The target is a DUF4916 domain-containing protein.

Target sequence: MSLLPAPLYEQIEKSIPIACVDFVPLRRTSTIEVGLIERESPFGVVWCHLGGRILRGETVAQALRRHAVDTLDVELDLPADPQPDYVYQWFPPAVAPNDGTPHGDDPRKQAIGLSFIVEMVGEPRPRNEALGFDYFALDSLPQPLWPGTEYLVRTMLERRRGASADATGR

Starting minibinder sequence: DDDDGLDEEAIKDMVYNVLAWVFKQIKKGNAASQNTQNALKYIKKHIKSPEEARQEVERVREKMGKEPGAEAALEYLLSLLLQ

Backbone model:
């Protein structure tokens, strides 16, 4: 699988929403922690969730695994047909909704993010876009974050807690 | 994972989109945030002259200038670019 030529991809990004996978690893110590990468961005060096484009010919699971390897050199413990914890929308400023719909900011493209909490296997070794990696408790998330990452993380975890509470009758 | 090998036209588009994002932050009262300050630094790497700054702010005005509070935010945005 290969990336499109840059001029063609740039035209496509301006024309249609791009399908992406987005994810954060979870770690449980005395509290629940989420893993984030440090990366360069139009907002400076920021902390961010992991992810990126789904390539033509990839399943969702294949895209998740490729991004985990490319970014942190880790494997993921995934079900055969992983389903997102949340579908989160990303917009450049000119087309962002004004109707209260939750969304993240992305000056580069409009994206539909299939968004996952994952379990990593192996020790993360930041590479490519990742300048660093660390785990954070939810009440101590780092700054600055990519605009929209905090809402994404909190919403995914809240939805998982709601789903778990239903299963236990709580 | 995004392709960072941008040509000059793609860089100009990115600079415009980041500038428009900063404009929205100013309107929201977020001009002092670290993300906004870092975004201004990014823009200033690529806008090399007062004339270029005026041109880019005018592009934002053409697309987004009719929103409430836009005139004051555009004037402030330009002042930040011209420092």
């Amino acid at each position: 699988m290969s990336l499109l030529p840059a001029p063609l991809y740039e035209q496509i990004e301006k024309s249609i929403p791009i399908a992406c996978v987005d994810f954060v690893p979870l770690r449980r110590t005395s509290t629940i922690e989420v893993g984030l990468i440090e990366r360069e961005s139009p907002f400076g060096v920021v902390w961010c969730h992991l992810g990126g484009r789904i390539l033509r010919g990839e399943t969702v699971a294949q895209a998740l695994r490729r991004h985990a390897v490319d970014t942190l050199d880790v494997e993921l413990d995934l079900p055969a047909d992983p389903q997102p914890d949340y579908v989160y929308q990303w917009f450049p400023p000119a087309v962002a909704p004004n109707d209260g719909t939750p969304h993240g900011d992305d000056p580069r493209k409009q994206a539909i993010g299939l968004s996952f909490i994952v379990e990593m296997v192996g020790e993360p070794r930041p590479r490519n876009e990742a300048l660093g990696f660390d785990y954070f408790a939810l009440d101590s998330l780092p700054q600055p974050l990519w605009p929209g990452t905090e809402y994404l993380v909190r919403t995914m975890l809240e939805r998982r807690r709601g789903a778990s509470a239903d299963a236990t009758g709580r | 994972d995004d392709d960072d090998g941008l040509d000059e036209e793609a860089i100009k588009d990115m600079v415009y989109n980041v500038l428009a994002w900063v404009f929205k932050q100013i309107k929201k009262g977020n001009a002092a945030s670290q993300n906004t300050q870092n975004a201004l630094k990014y823009i200033k790497k690529h806008i090399k002259s007062p004339e270029e700054a005026r041109q880019e702010v005018e592009r934002v005005r053409e697309k987004m200038g009719k929103e409430p509070g836009a005139e004051a935010a555009l004037e402030y945005l330009l002042s930040l670019l011209l420092q």

All structures here are computed, and every binding outcome is inferred from them rather than measured.

The first mutant, Asn17Val in helix 1 of the binder, rates as a loss for predicted binding against its parent, the starting design. Asn17 rests against target Pro107 and hydrogen bonds to its backbone. With valine, the binder cannot be placed reliably on the target, so there are no new contacts to compare. Valine has no amide to offer a backbone partner, which may account for the loss. Asn17 is retained.

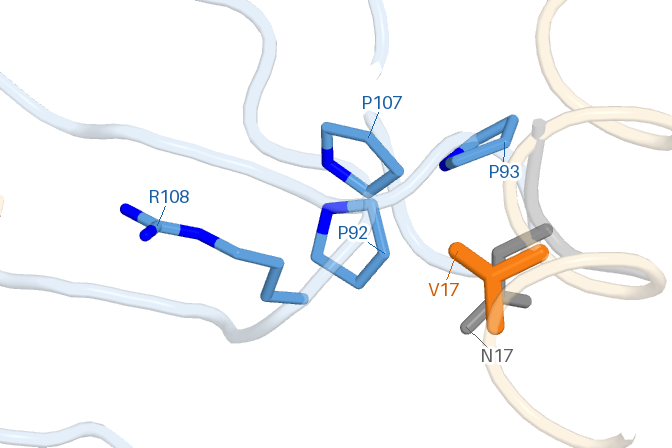
Asn17Val with target Pro92, Pro93, Pro107 and Arg108, showing the old side chain in gray, the new one in orange and the target residues in blue. Here and below, any dashes link polar atoms that lie close in one sampled model; the text follows the consensus of the predictions, so the two can differ.

Relative to the parent, Ala20Val in helix 1 greatly strengthens the predicted association. Alanine contacts target Pro93, whereas valine reaches both Pro93 and Ala94. Nearby, binder Asn17 gains contact with target Pro92 and a hydrogen bond to the backbone of target Ala94, while binder Asn35 loses its packing against target Phe43. The somewhat larger nonpolar side chain probably fills space against this proline-rich loop and seats the helix better. This mutant becomes the parent.

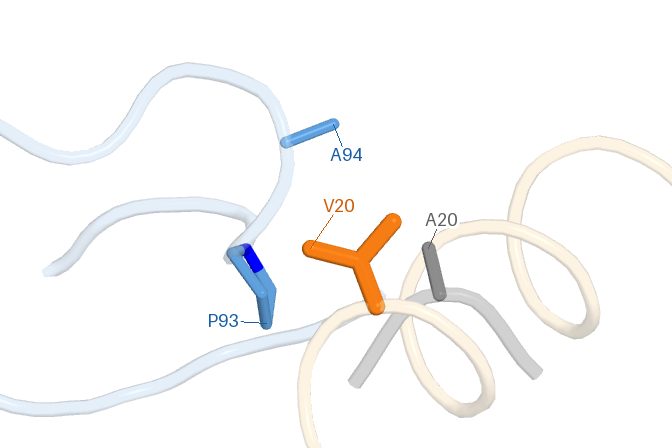
Ala20Val with target Pro93 and Ala94.

Asn38Val, in helix 2, appears to hurt predicted binding severely. Asparagine lies against target Phe43 and Gly44 and hydrogen bonds to the Phe43 backbone. Valine keeps the packing without the bond, although that difference need not be the cause. Its nonpolar side chain branches close to the main chain, and may fit poorly where the helix meets the polar backbone of the target loop. The swap is discarded.

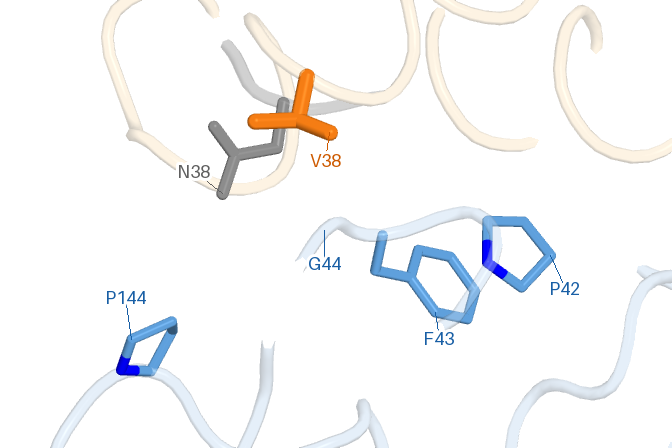
Asn38Val with target Pro42, Phe43, Gly44 and Pro144.

For Glu67Asp, in a binder loop, predicted binding is steady. Glutamate only grazes target Asn98, and the shorter aspartate keeps the charge but makes no consistent contact with the target. This peripheral position seems to contribute little, and the parent is unchanged.

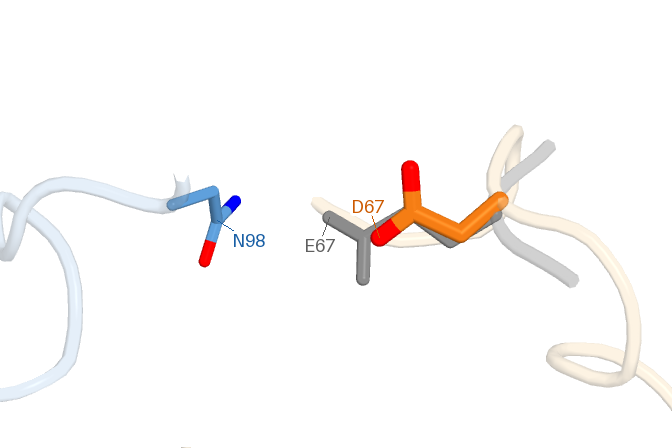
Glu67Asp with target Asn98.

Asp7Ser, in the binder's N-terminal loop, counts as a gain for predicted binding. Aspartate places a negative charge close to target Glu10. Serine is uncharged and hydrogen bonds to that glutamate through both its backbone and its hydroxyl. The benefit plausibly comes from replacing a repulsion with a favorable polar contact. The swap joins Ala20Val in the parent.

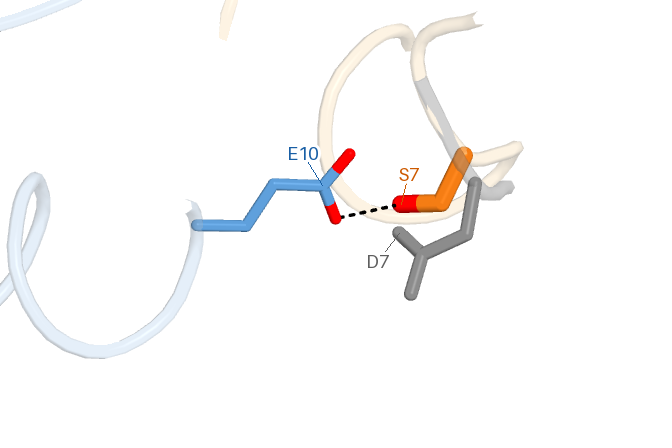
Asp7Ser with target Glu10.

Compared with that parent, Asp2Tyr in the same loop strengthens the modelled association. Aspartate has no stable partner on the target. Tyrosine lies along target Glu40, Ser41 and Pro42, and its backbone hydrogen bonds to Glu40. Elsewhere, binder Asn35 regains contact with target Phe43, and binder Asp1 comes near the like charge of target Glu40. The aromatic ring likely helps anchor the end of the chain, enough to outweigh any new repulsion. The swap is carried forward.

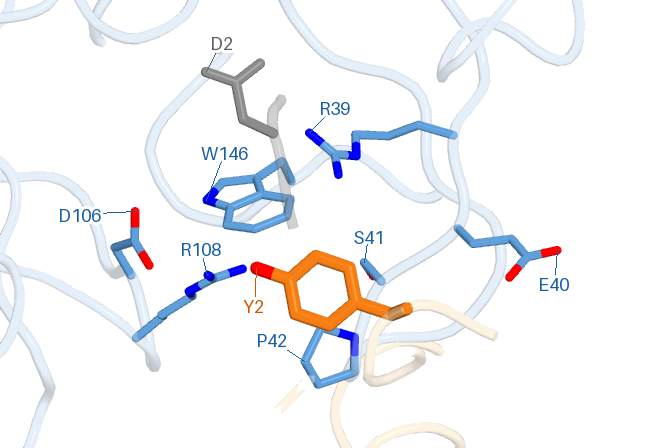
Asp2Tyr, with the old binder overlaid on the new pose, among target Arg39, Glu40, Ser41, Pro42, Asp106, Arg108 and Trp146.

Trp21Tyr, in helix 1, appears neutral for predicted binding. Tryptophan sits among target Phe43, Pro93, Asp105 and Pro147 and hydrogen bonds to Asp105. Tyrosine touches the same residues but lacks the bond. Packing also lapses between binder Tyr2 and target Glu40, and between binder Asn35 and target Phe43. The result suggests that aromatic coverage of this site matters more than the hydrogen bond. The parent keeps Trp21.

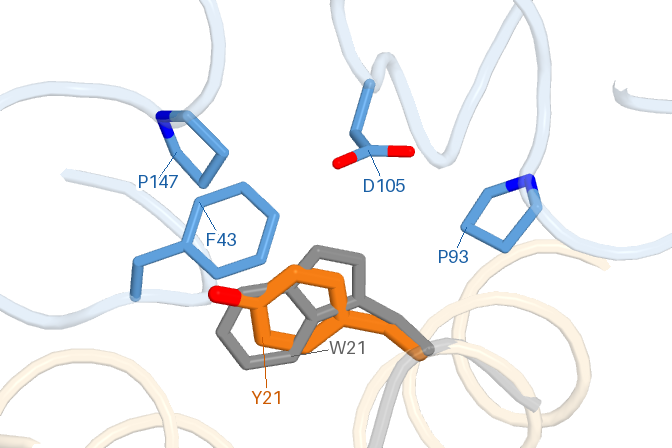
Trp21Tyr with target Phe43, Pro93, Asp105 and Pro147.

For Asn35Tyr, in helix 2, predicted binding is lower. Asparagine contacts target Phe43 and hydrogen bonds to the backbone of target Leu145. Tyrosine keeps a bond to that backbone but leaves Phe43, packing instead against target Pro144, Leu145 and Pro147 and hydrogen bonding to target Gln143. Binder Tyr2 also picks up target Trp146. The added contacts bring no net benefit, perhaps because the bulky ring disturbs how helix 2 sits on the target. The swap is dropped.

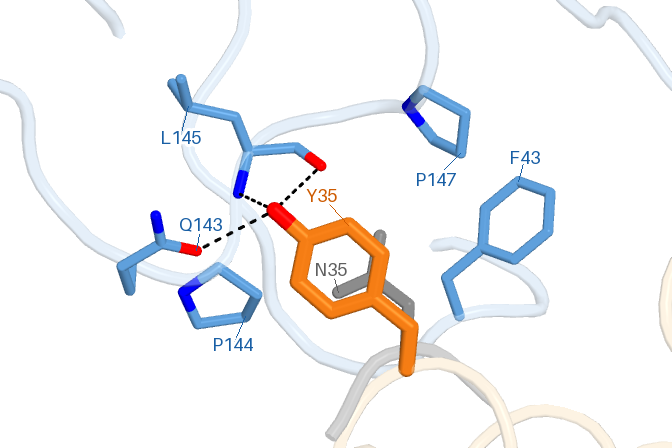
Asn35Tyr with target Phe43, Gln143, Pro144, Leu145 and Pro147.

Asn38Gly, in helix 2, rates as neutral for predicted binding. Glycine gives up asparagine's packing and its hydrogen bond to the target Phe43 backbone, and only brushes target Pro42, Phe43 and Gly44. Binder Asn35 also loses contact with target Phe43. Because the side chain can be removed at no evident cost, the earlier valine penalty more likely reflects an unsuitable shape than a missing bond. The parent is unchanged.

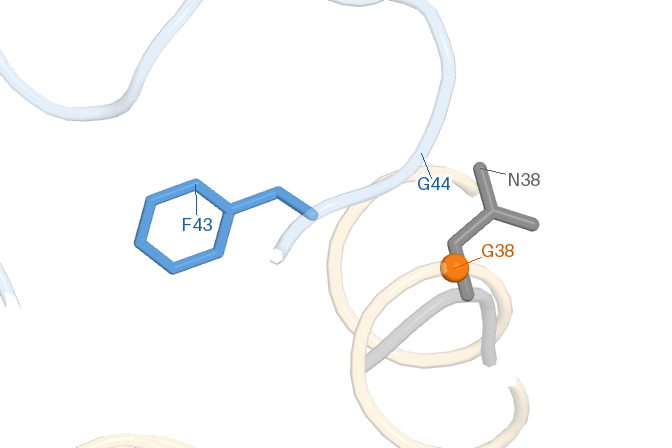
Asn38Gly with target Phe43 and Gly44.

Relative to the parent, Asp1Ser at the binder's N-terminus leaves the predicted association essentially unaltered. Aspartate hydrogen bonds through its backbone to target Glu40 while holding a like charge close to it. Serine removes the charge but keeps only marginal contact with that glutamate. The lost bond and the relieved repulsion may offset each other, and Asp1 stays.

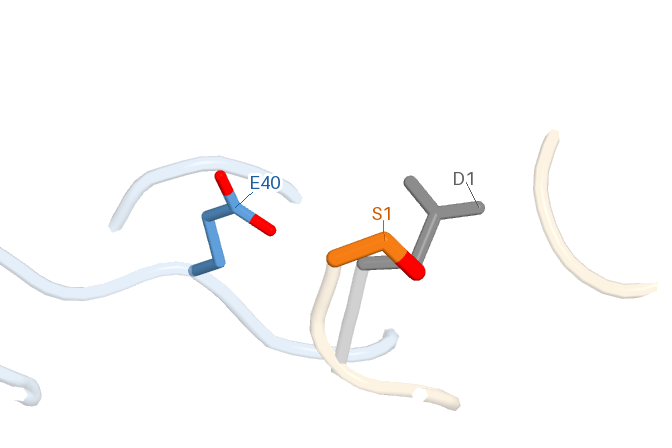
Asp1Ser with target Glu40.

Asn35Trp, in helix 2, seems to hurt modelled binding. Tryptophan, like asparagine, hydrogen bonds to the backbone of target Leu145, but it trades packing against target Phe43 for Gln143, Pro144 and Leu145. Binder Tyr2 gains contact with target Arg39 and Trp146. The Phe43 contact also disappears in neutral mutants, so its loss alone is an unlikely explanation. Together with Asn35Tyr, the result suggests that this position accommodates large rings poorly. The parent keeps Asn35.

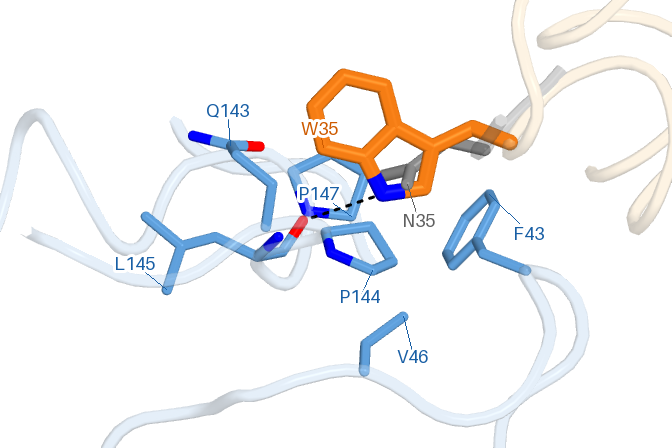
Asn35Trp with target Phe43, Val46, Gln143, Pro144, Leu145 and Pro147.

For Tyr16Phe, in helix 1, computed binding holds level. Both rings rest against target Ala94, so the tyrosine hydroxyl appears dispensable for this nonpolar contact. The swap is not carried forward.

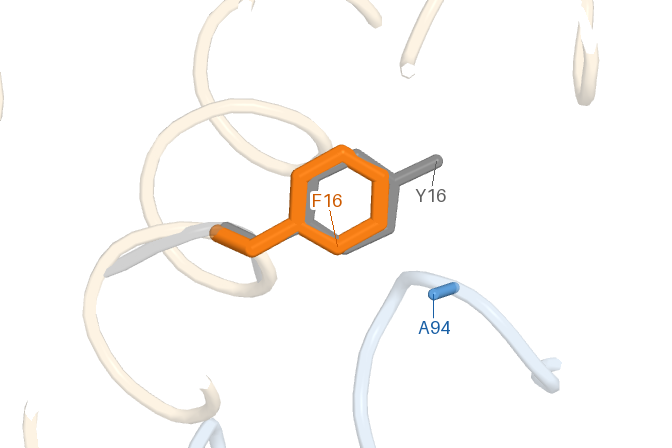
Tyr16Phe with target Ala94.

Met64Phe, in helix 3, counts as neither a gain nor a loss for predicted binding. Methionine makes only glancing contact with target Pro93 and Ala94, while phenylalanine settles against Ala94. Binder Tyr2 gains contact with target Trp146, and binder Asn35 loses it with target Phe43. Firmer packing at this edge of the interface apparently adds little, and Met64 remains.

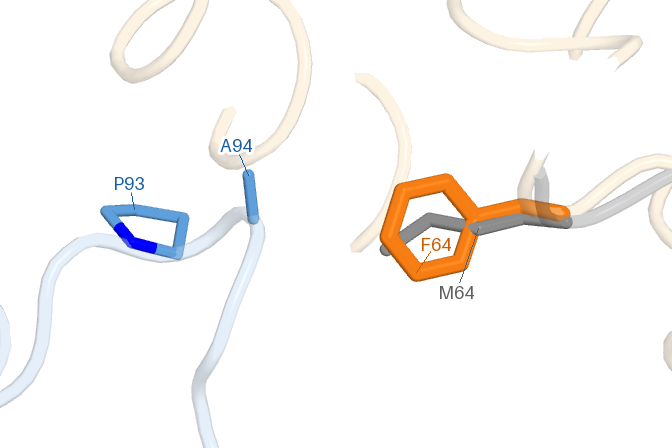
Met64Phe with target Pro93 and Ala94.

Against the parent, Leu6Tyr in the N-terminal loop does not appreciably change the predicted association. Leucine scarcely reaches target Glu10 and Arg108. Tyrosine packs against both and hydrogen bonds to Arg108, and binder Tyr2 gains a hydrogen bond to the same arginine. These contacts look favorable and do not explain the flat result. The parent keeps Leu6.

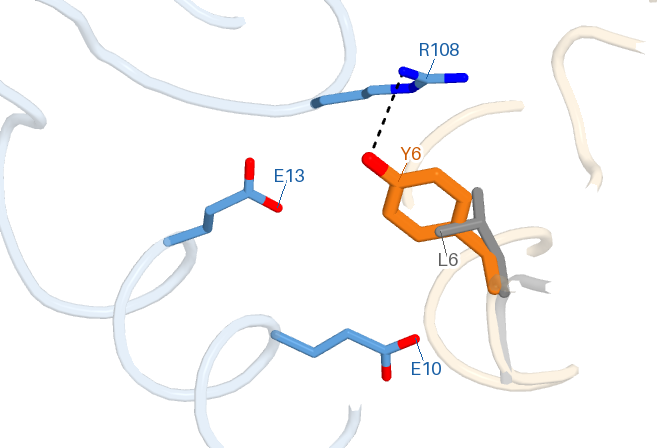
Leu6Tyr with target Glu10, Glu13 and Arg108.

Asn38Ser, in helix 2, appears neutral for predicted binding. Serine still packs against target Phe43, but lacks asparagine's hydrogen bond to that residue's backbone and its contact with target Gly44. Binder Tyr2 adds contacts with target Arg39 and Trp146. As with glycine, the result suggests that this position tolerates small residues and does not need the bond. The swap is not adopted.

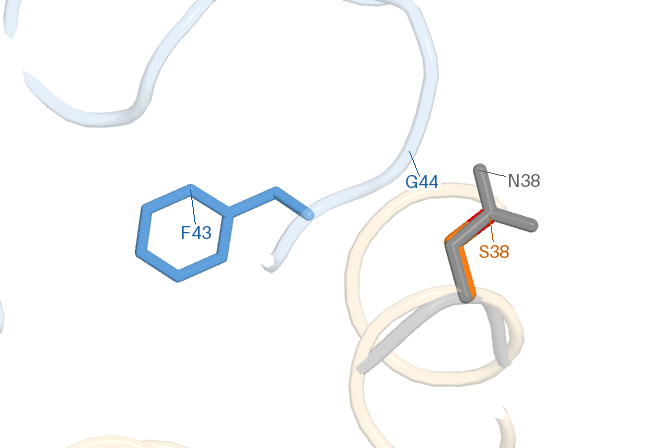
Asn38Ser with target Phe43 and Gly44.

The best design in the series carries Asp2Tyr, Asp7Ser and Ala20Val. It ranks far above the starting design in predicted binding, and its interface is modelled with confidence.

Final sequence: DYDDGLSEEAIKDMVYNVLVWVFKQIKKGNAASQNTQNALKYIKKHIKSPEEARQEVERVREKMGKEPGAEAALEYLLSLLLQ

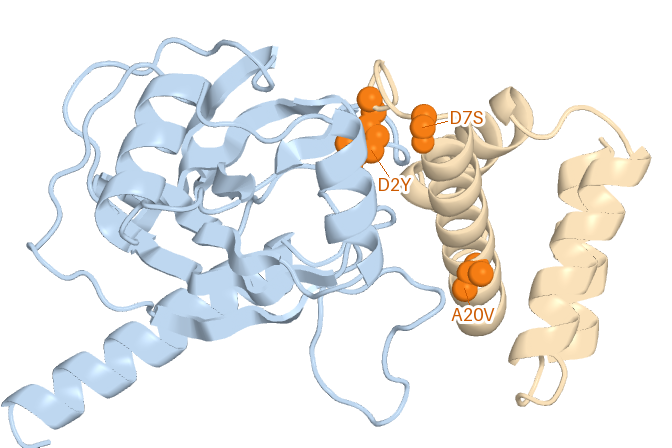
The whole final complex, with the target in pale blue, the binder in pale orange and the side chains changed by Asp2Tyr, Asp7Ser and Ala20Val as orange spheres.

The predictions favor a binder whose helix 1 fits closely against the target's proline-rich loops. Binder position 20 does much better with valine than alanine against target Pro93 and Ala94. Binder position 17 favors asparagine, which can bond to the target backbone, over valine. Either tryptophan or tyrosine serves at binder position 21, and either tyrosine or phenylalanine at 16. Binder Met14 and Val18 add nonpolar packing around target Pro107, binder Lys24 bonds to the backbone of target Pro93, and binder Glu9 and Asp13 form salt bridges with target Lys14, although no mutant tests these positions.

In binder helix 2, the predictions favor compact side chains. Position 35 does better with asparagine beside target Phe43 and Leu145 than with tyrosine or tryptophan. Position 38, facing target Phe43 and Gly44, accepts asparagine, serine or glycine. In the binder's N-terminal loop, they favor tyrosine at position 2, along target Glu40 to Pro42, and an uncharged hydrogen bond donor such as serine at position 7, beside target Glu10. The binder choices they argue against are valine at 17 or 38, large aromatic rings at 35, and aspartate at 2 or 7.